Nanobody variants against a Fic family protein

Target, a Fic family protein or one domain of it: MIIPSEEEIIFINKKLGYNTINIGNIEFLTSKLRSMRLGEDEKRNIAKVAGNLWFSLVSLHPFSDGNKRTATEVVRYFLELNNYRLEMPSNGIIYISLKIANGDITLNNLIDIIHSKLVKVK

Starting nanobody: EVQLVESGGGLVRAGGSLRLSCAASLRGFTGPIKAMGWFRQDPGKEREFVAAIRWSDGSTSYPDSVKGRFTISKDNARNAVYLQMNNLKPEDTAVYYCAVLLFELSGSTEYDYWGQGTQVTVSS

Here is the predicted structure of the unmutated complex.
Amino acid sequence: MIIPSEEEIIFINKKLGYNTINIGNIEFLTSKLRSMRLGEDEKRNIAKVAGNLWFSLVSLHPFSDGNKRTATEVVRYFLELNNYRLEMPSNGIIYISLKIANGDITLNNLIDIIHSKLVKVK
Amino acid sequence: EVQLVESGGGLVRAGGSLRLSCAASLRGFTGPIKAMGWFRQDPGKEREFVAAIRWSDGSTSYPDSVKGRFTISKDNARNAVYLQMNNLKPEDTAVYYCAVLLFELSGSTEYDYWGQGTQVTVSS
């Protein structure tokens, strides 16, 4: 499993035209991901990491703006690195990001939604 | 950290050939290269697109000013791109820059990292 680096997450936000305000939240997230205990089910493991990336980048607010957009681009990049894609329309992705931001979805529910929409690419 | 190093520039007579090389060091980058390209710039002018190659399928793109004379190629194992320049003209004189695209974000076509450039001078 290939996980995006802190530098890549920061660069994606910068390329979208935004700025980092709390690198410590990004470092915390990447440290958490590196220490995660994962099971034998690859698709479930991918969903867990993607869910943690999405949830944390929205909730921890590490950037001045564009946290929801950065989170979804980072998740898309992570899935691509691991030969998955999320079978979900753009308005569904925006809706879920809003639910995370409002505290209307749990991490576990997010992971279940991601898992149900993951498609292996080859 | 991503670094691009160009080489192969120099002085050549009109009608001659040069081969430029660019190697990418992708330390801190975990994903595949999306595309690499060559640009050129005269002092005081805007940077001009010269050639690009897409990593996924090897497709190439050139402006009319160089089409048929220049050929871009890649080496996946070395993360390198090459520009074979044939039938060189004085108007090809410029600093040539290598560029890499690592992240394709929606609505973005800008290259992510750039080399420092190599001088190509074509004498009459």
């Amino acid at each position: 499993m290939i996980i995006p680096s802190e530098e890549e997450i920061i660069f994606i936000n910068k390329k979208l035209g935004y700025n980092t305000i709390n690198i410590g939240n990004i470092e915390f997230l990447t440290s958490k991901l590196r220490s995660m205990r994962l099971g034998e089910d690859e698709k479930r493991n991918i969903a867990k990491v993607a869910g943690n990336l999405w949830f944390s980048l929205v909730s921890l607010h590490p950037f001045s703006d564009g946290n929801k957009r950065t989170a979804t681009e980072v998740v898309r990049y992570f899935l691509e690195l691991n030969n998955y894609r999320l079978e979900m329309p753009s308005n569904g992705i925006i809706y879920i990001s809003l639910k995370i931001a409002n505290g209307d979805i749990t991490l576990n529910n997010l992971i279940d939604i991601i898992h149900s929409k993951l498609v292996k690419v080859k | 950290e991503v670094q691009l190093v160009e080489s192969g520039g120099g002085l050549v007579r009109a009608g001659g050939s040069l081969r430029l090389s660019c190697a990418a060091s992708l330390r801190g980058f975990t994903g595949p290269i999306k595309a690499m390209g060559w640009f050129r710039q005269d002092p005081g002018k805007e940077r001009e697109f010269v050639a690009a190659i897409r990593w996924s399928d090897g497709s190439t793109s050139y402006p009319d000013s160089v089409k048929g004379r220049f050929t871009i190629s890649k080496d996946n194992a070395r993360n390198a791109v090459y520009l074979q320049m044939n039938n060189l003209k004085p108007e090809d004189t410029a600093v040539y820059y290598c560029a890499v695209l690592l992240f394709e974000l929606s609505g973005s076509t800008e290259y992510d990292y750039w080399g420092q450039g190599t001088q190509v001078t074509v004498s009459s």

The site was largely helical, centered on target Glu8, Phe11 and Lys15 in one stretch and Glu73, Arg76, Tyr77 and Glu80 in another. The nanobody met it with CDR1 and CDR3. Numbering is sequential along each chain, not by an antibody scheme. Every structure and effect described here was computed, not measured. Each variant was compared with the baseline, the best design up to that point.

The first variant combined Asp112→Glu and Tyr113→Arg in CDR3. Both original residues lay against target Phe11, and Asp112 formed a salt bridge with Lys15. The calculation strongly disfavored the pair. No reliable pose emerged, and either the longer acid or the lost ring could have been responsible.

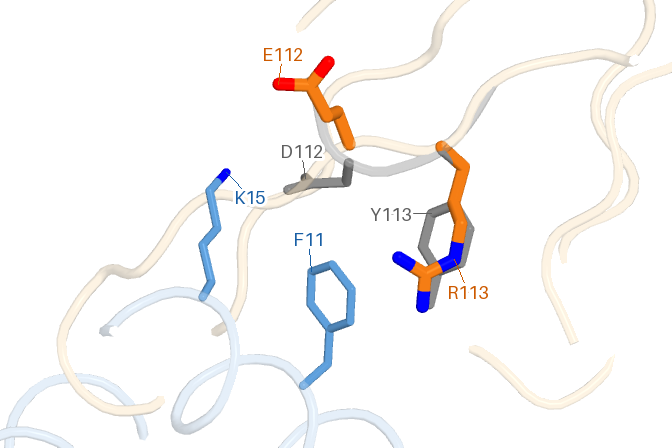
Asp112→Glu and Tyr113→Arg overlaid on the baseline pose by target Phe11 and Lys15, with old side chains gray, new ones orange and target residues blue. Here and below, any dashes link polar atoms that lie close in one sampled model; only those that persist from model to model count as bonds in the text.

Phe103→Ile, Glu104→Pro and Leu105→Asn altered the middle of CDR3. Phe103 had nestled among target Glu8, Phe11, Ile12 and Tyr77, the Glu104 backbone had hydrogen-bonded to Arg76, and Leu105 had contacted Lys15, Leu16 and Glu73. Predicted affinity fell sharply. The binder's placement became uncertain, plausibly through lost hydrophobic bulk or a constrained backbone.

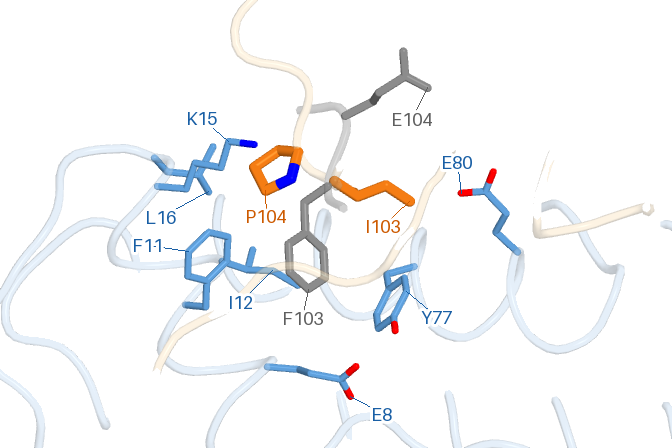
Phe103→Ile and Glu104→Pro near target Phe11, Ile12 and Tyr77.

Leu101→Glu replaced a CDR3 residue that only grazed target Lys15. It was predicted to be highly deleterious, leaving no dependable pose. So small a contact does not explain this; the leucine may support the loop.

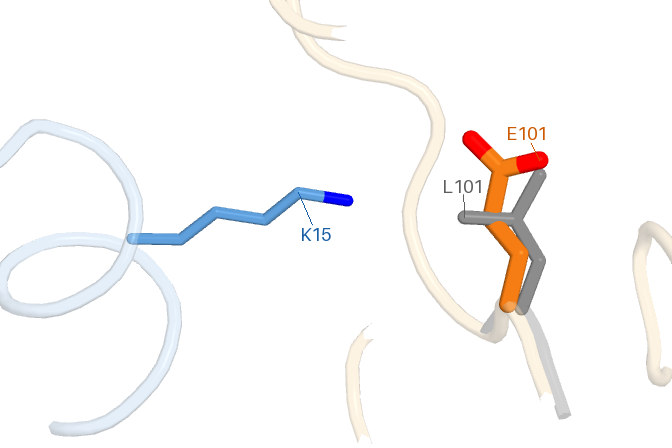
Leu101→Glu beside target Lys15.

Ser108→Arg came with Asp112→Trp in CDR3. The serine had brushed target Lys15, the aspartate's salt-bridge partner. This variant was heavily disfavored by the calculation and could not be placed with confidence. Removing an acid and adding a base near a lysine probably both hurt.

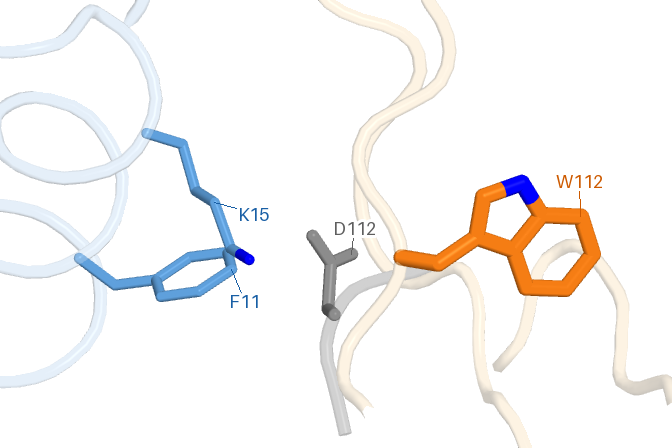
Asp112→Trp by target Phe11 and Lys15.

Phe29→Asn in CDR1 joined Ser108→Asp and Asp112→Tyr. Phe29 had rested on target Glu8, and the other two on or near Lys15. Predicted affinity dropped steeply, with no settled pose. An acid at 108 apparently could not offset the other changes.

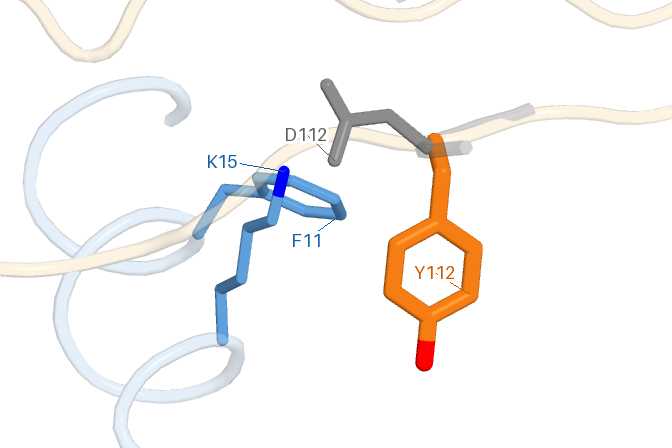
Asp112→Tyr overlaid on the baseline pose by target Phe11 and Lys15.

Pro32→Arg and Met36→Leu in CDR1 accompanied Phe103→Tyr. Pro32 had skimmed target Leu81, Met36 had no lasting contact, and Phe103 had sat between Phe11 and Tyr77. The calculation favored this variant, which became the baseline. Tyr103 kept those aromatic neighbors and a backbone hydrogen bond to Lys15, and added hydrogen bonds to Glu73 and Arg76. Binder Gly31 lost its bond to target Tyr77. Neither Arg32 nor Leu36 held a steady contact, making the hydroxyl the likeliest contributor.

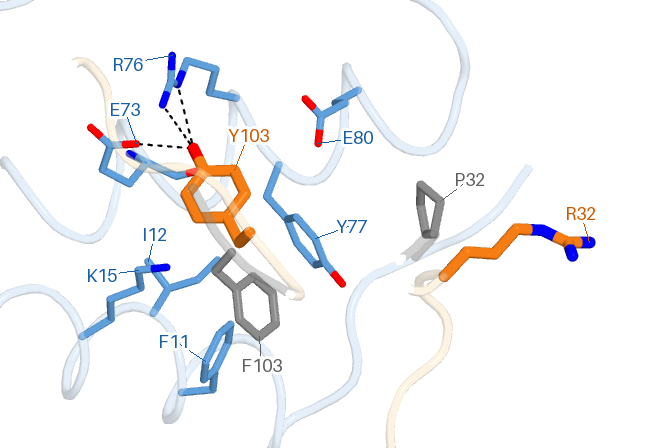
Phe103→Tyr and Pro32→Arg with target Phe11, Glu73, Arg76 and Tyr77.

Gly28→Gln, Gly31→Asn and Leu102→Tyr came next. The CDR1 glycines had made backbone hydrogen bonds to target Ser5 and Glu8, respectively, while Leu102 had leaned on Phe11. The predicted effect was severely deleterious. No clear pose remained, perhaps because these positions had little room for larger residues.

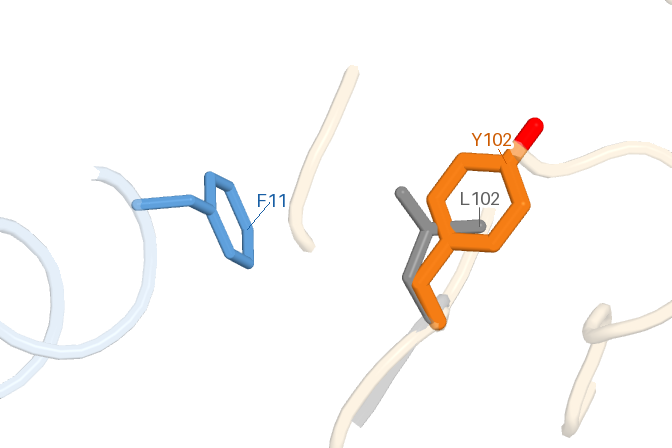
Leu102→Tyr beside target Phe11.

Tyr113→Ile changed one ring lying against target Phe11. Predicted affinity fell a long way, and the pose became unreliable. Since isoleucine is also hydrophobic, the flat aromatic shape probably mattered, consistent with the earlier arginine variant.

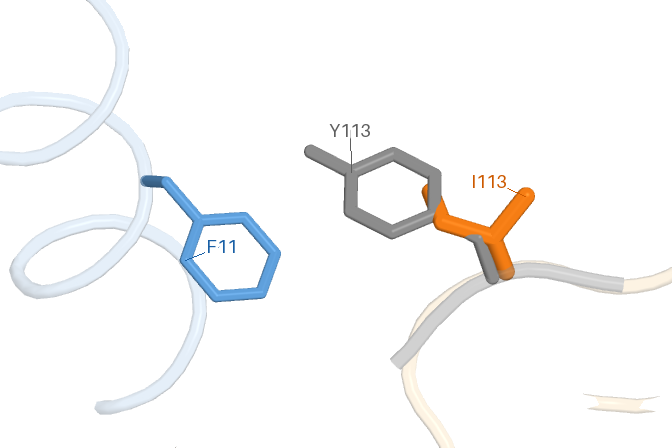
Tyr113→Ile beside target Phe11.

Tyr103→Phe removed the hydroxyl from the residue bonded to target Glu73 and Arg76. The calculation disfavored it. Both links vanished, though the ring regained Glu8 and Ile12, and backbone bonds formed from binder Gly31 to target Tyr77 and binder Ser106 to target Arg69. This isolated reversal suggested that the polar rim of the pocket rewards a hydroxyl.

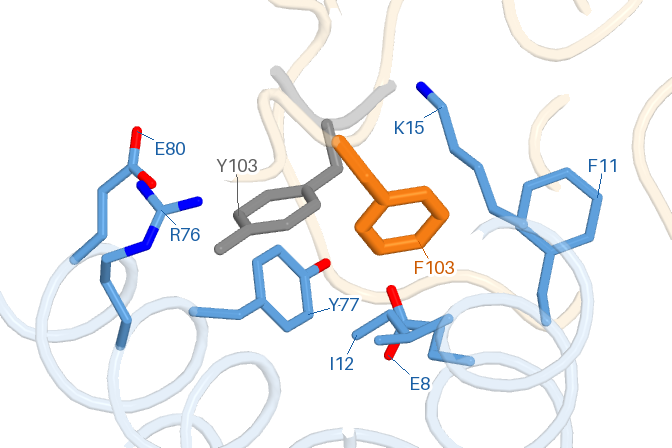
Tyr103→Phe among target Phe11, Ile12, Arg76 and Tyr77.

Ser106→Pro replaced a CDR3 residue in faint contact with target Arg76. It was predicted to be neutral and was not kept. Proline touched Glu73 and Arg76 only lightly, so the loop seemed simply to tolerate it.

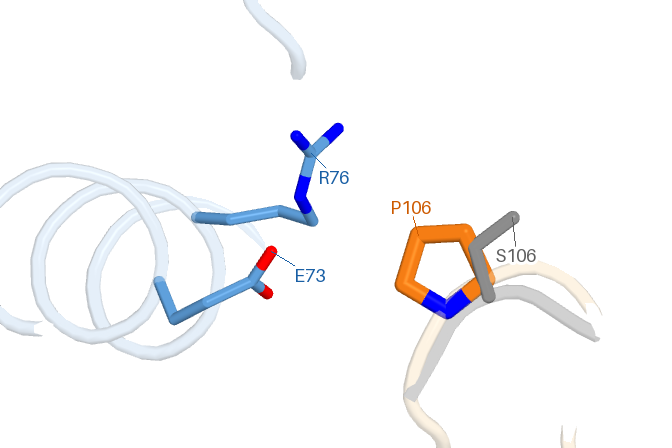
Ser106→Pro near target Glu73 and Arg76.

Phe29→Leu was paired with Asp112→Glu. Phe29 now covered target Glu7, Glu8 and Phe11, and Asp112 still bridged to Lys15. The pair was strongly disfavored by the calculation and yielded no trustworthy pose. Preserving hydrophobicity and charge was not enough, hinting that shape mattered at one or both positions.

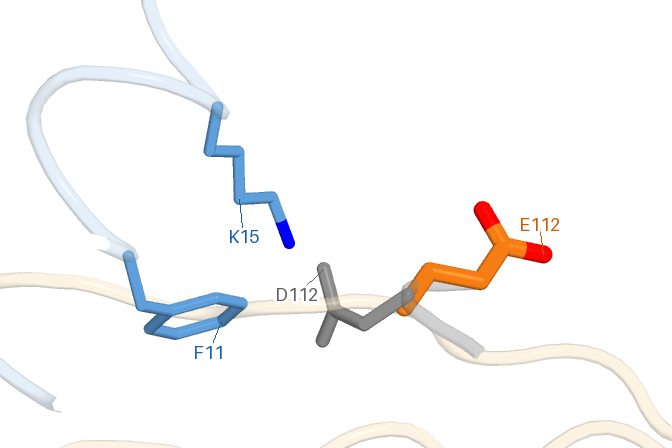
Asp112→Glu overlaid on the baseline pose by target Phe11 and Lys15.

Ala35→Ile in CDR1 was combined with Ser106→Pro. The alanine had no steady target contact, and the serine just reached Arg76. Predicted affinity rose, and both replacements entered the baseline. Ile35 stayed off the target and Pro106 remained peripheral. Binder Thr30 gained a hydrogen bond to the target Ile3 backbone, while binder Tyr103 and Glu104 lost theirs to Arg76. Since proline alone had been neutral, Ile35 probably helped, perhaps through internal packing or together with the proline.

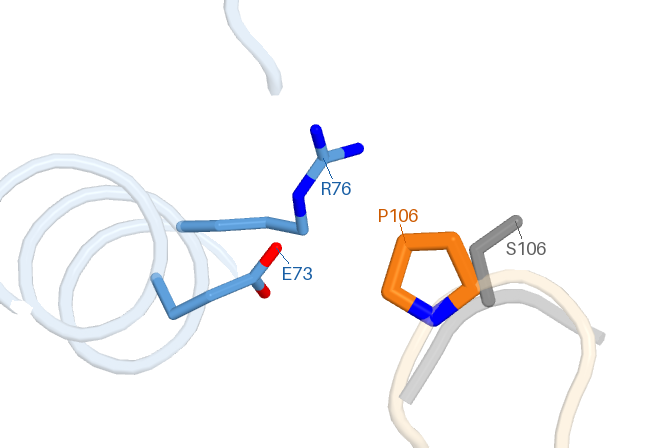
Ser106→Pro beside target Glu73 and Arg76.

Glu110→Tyr altered a CDR3 residue by then at the fringe of target Lys15. It was predicted to be markedly deleterious. Tyrosine made the same marginal contact, so contacts offered no explanation; lost long-range attraction to the lysine is one possibility.

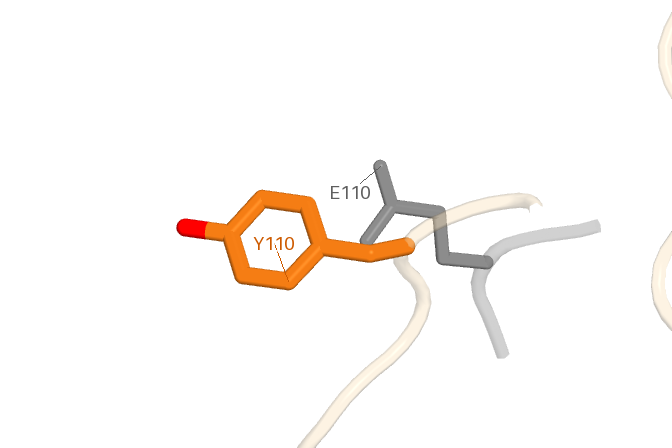
Glu110→Tyr, with no target residue close enough to draw.

Gly28→His, Tyr103→Asn and Asp112→Trp changed the partners of target Ser5, of the pocket around Glu73 and Tyr77, and of Lys15, respectively. Predicted affinity plunged. No pose was secure, and the missing ring and salt bridge were both plausible causes.

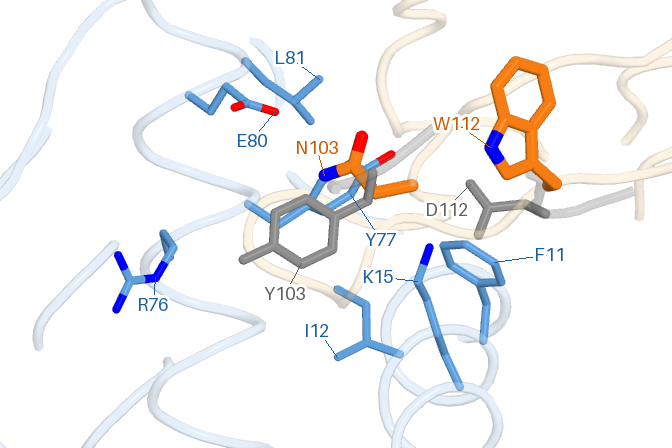
Tyr103→Asn and Asp112→Trp overlaid on the baseline pose near target Phe11, Lys15 and Tyr77.

Gly28→Asn and Thr30→Val were tried with Leu105→Tyr. Gly28 had bonded to target Ser5, Thr30 to Ile3 and Glu8, and Leu105 had fitted against Lys15, Leu16 and Glu73. The calculation weighed heavily against this variant, leaving its placement unresolved. Valine cannot hydrogen-bond through its side chain, and the other two may have caused crowding.

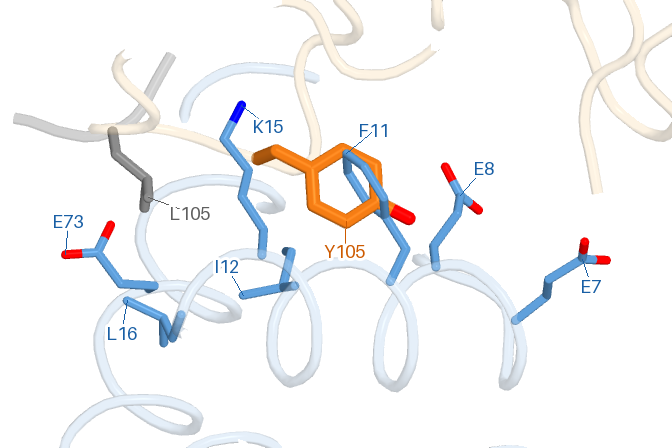
Leu105→Tyr overlaid on the baseline pose by target Lys15, Leu16 and Glu73.

Thr30→Leu, Gly31→Arg and Leu101→Phe enlarged three residues. The first two had bonded to target Glu8 through their backbones, Thr30 also reaching Ile3, while Leu101 had grazed Lys15. The set was predicted to be very deleterious and gave no convincing pose. Added bulk may have displaced CDR1.

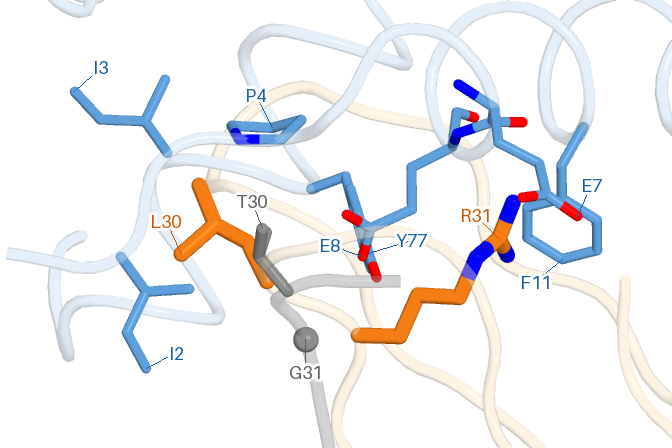
Thr30→Leu and Gly31→Arg overlaid on the baseline pose near target Ile3, Glu8 and Tyr77.

Gly31→Ser, Tyr103→Asn and Pro106→Gly formed another variant. Gly31 had bonded to target Glu8, Tyr103 had occupied the pocket by Tyr77, and Pro106 had brushed Glu73 and Arg76. Predicted affinity fell drastically, and the pose was indeterminate. Asparagine is polar but probably too small to replace the ring, though it was never tested alone.

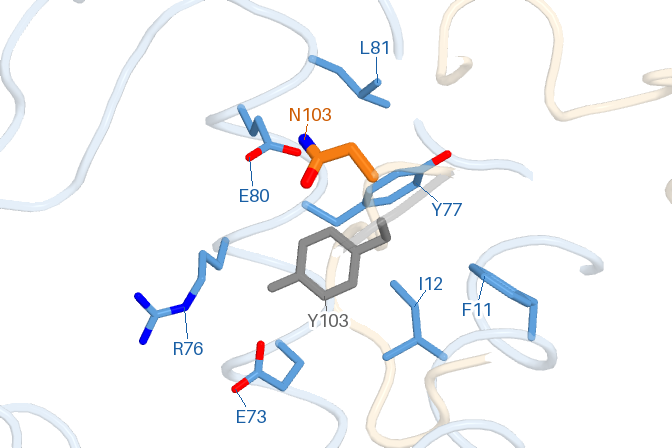
Tyr103→Asn overlaid on the baseline pose among target Phe11, Glu73, Arg76 and Tyr77.

Thr30→Asn replaced a CDR1 residue with one hydrogen bond to the target Ile3 backbone and two to Glu8. It was predicted to be beneficial and was kept. Asn30 retained the Ile3 bond and its own backbone bond to Glu8, losing the side-chain one. Binder Arg32 settled against target Leu81 and Pro106 against Arg76, while Tyr103 regained its Arg76 bond and left Phe11. The gain may have come from this wider adjustment.

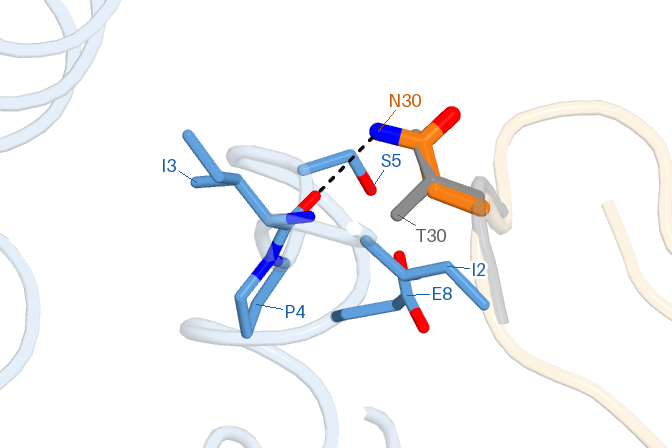
Thr30→Asn near target Ile3, Ser5 and Glu8.

That variant was the best overall, far ahead of the start in the calculation and with a confidently predicted interface. It carried Thr30→Asn, Pro32→Arg, Ala35→Ile, Met36→Leu, Phe103→Tyr and Ser106→Pro.

Final nanobody: EVQLVESGGGLVRAGGSLRLSCAASLRGFNGRIKILGWFRQDPGKEREFVAAIRWSDGSTSYPDSVKGRFTISKDNARNAVYLQMNNLKPEDTAVYYCAVLLYELPGSTEYDYWGQGTQVTVSS

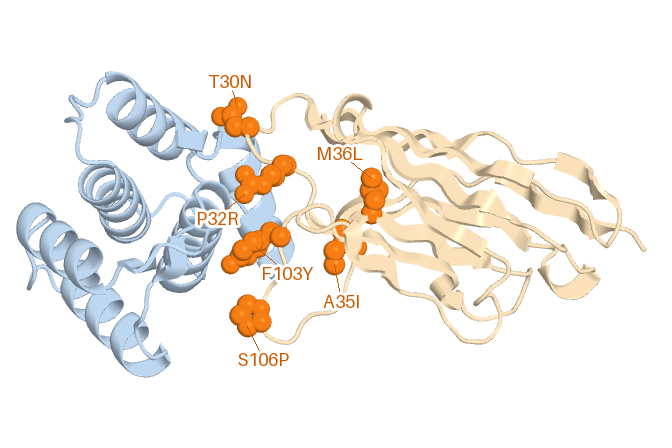
The final complex, with the target pale blue, the binder pale orange and side chains that differ from the start as orange spheres.

Against this target, the predictions favor tyrosine at binder position 103, its ring against target Tyr77 and its hydroxyl reaching Glu73 and Arg76. They favor surrounding target Phe11 with binder Phe29, Leu102 and especially Tyr113, and flanking target Lys15 with binder Leu105 and Asp112. In CDR1 they favor a small polar residue at 30, preferably asparagine, facing the target Ile3 backbone. Binder Lys34, never varied, paired with target Glu80 in both the starting and final models.

The predictions argue against removing the ring at 113, making Leu101 acidic or trading Glu110 for tyrosine, even though the last two positions scarcely touched the target. Every variant that replaced binder Gly28, Phe29, Gly31, Leu105 or Asp112 was also disfavored, but those replacements always came with others, so the case for keeping each is less direct.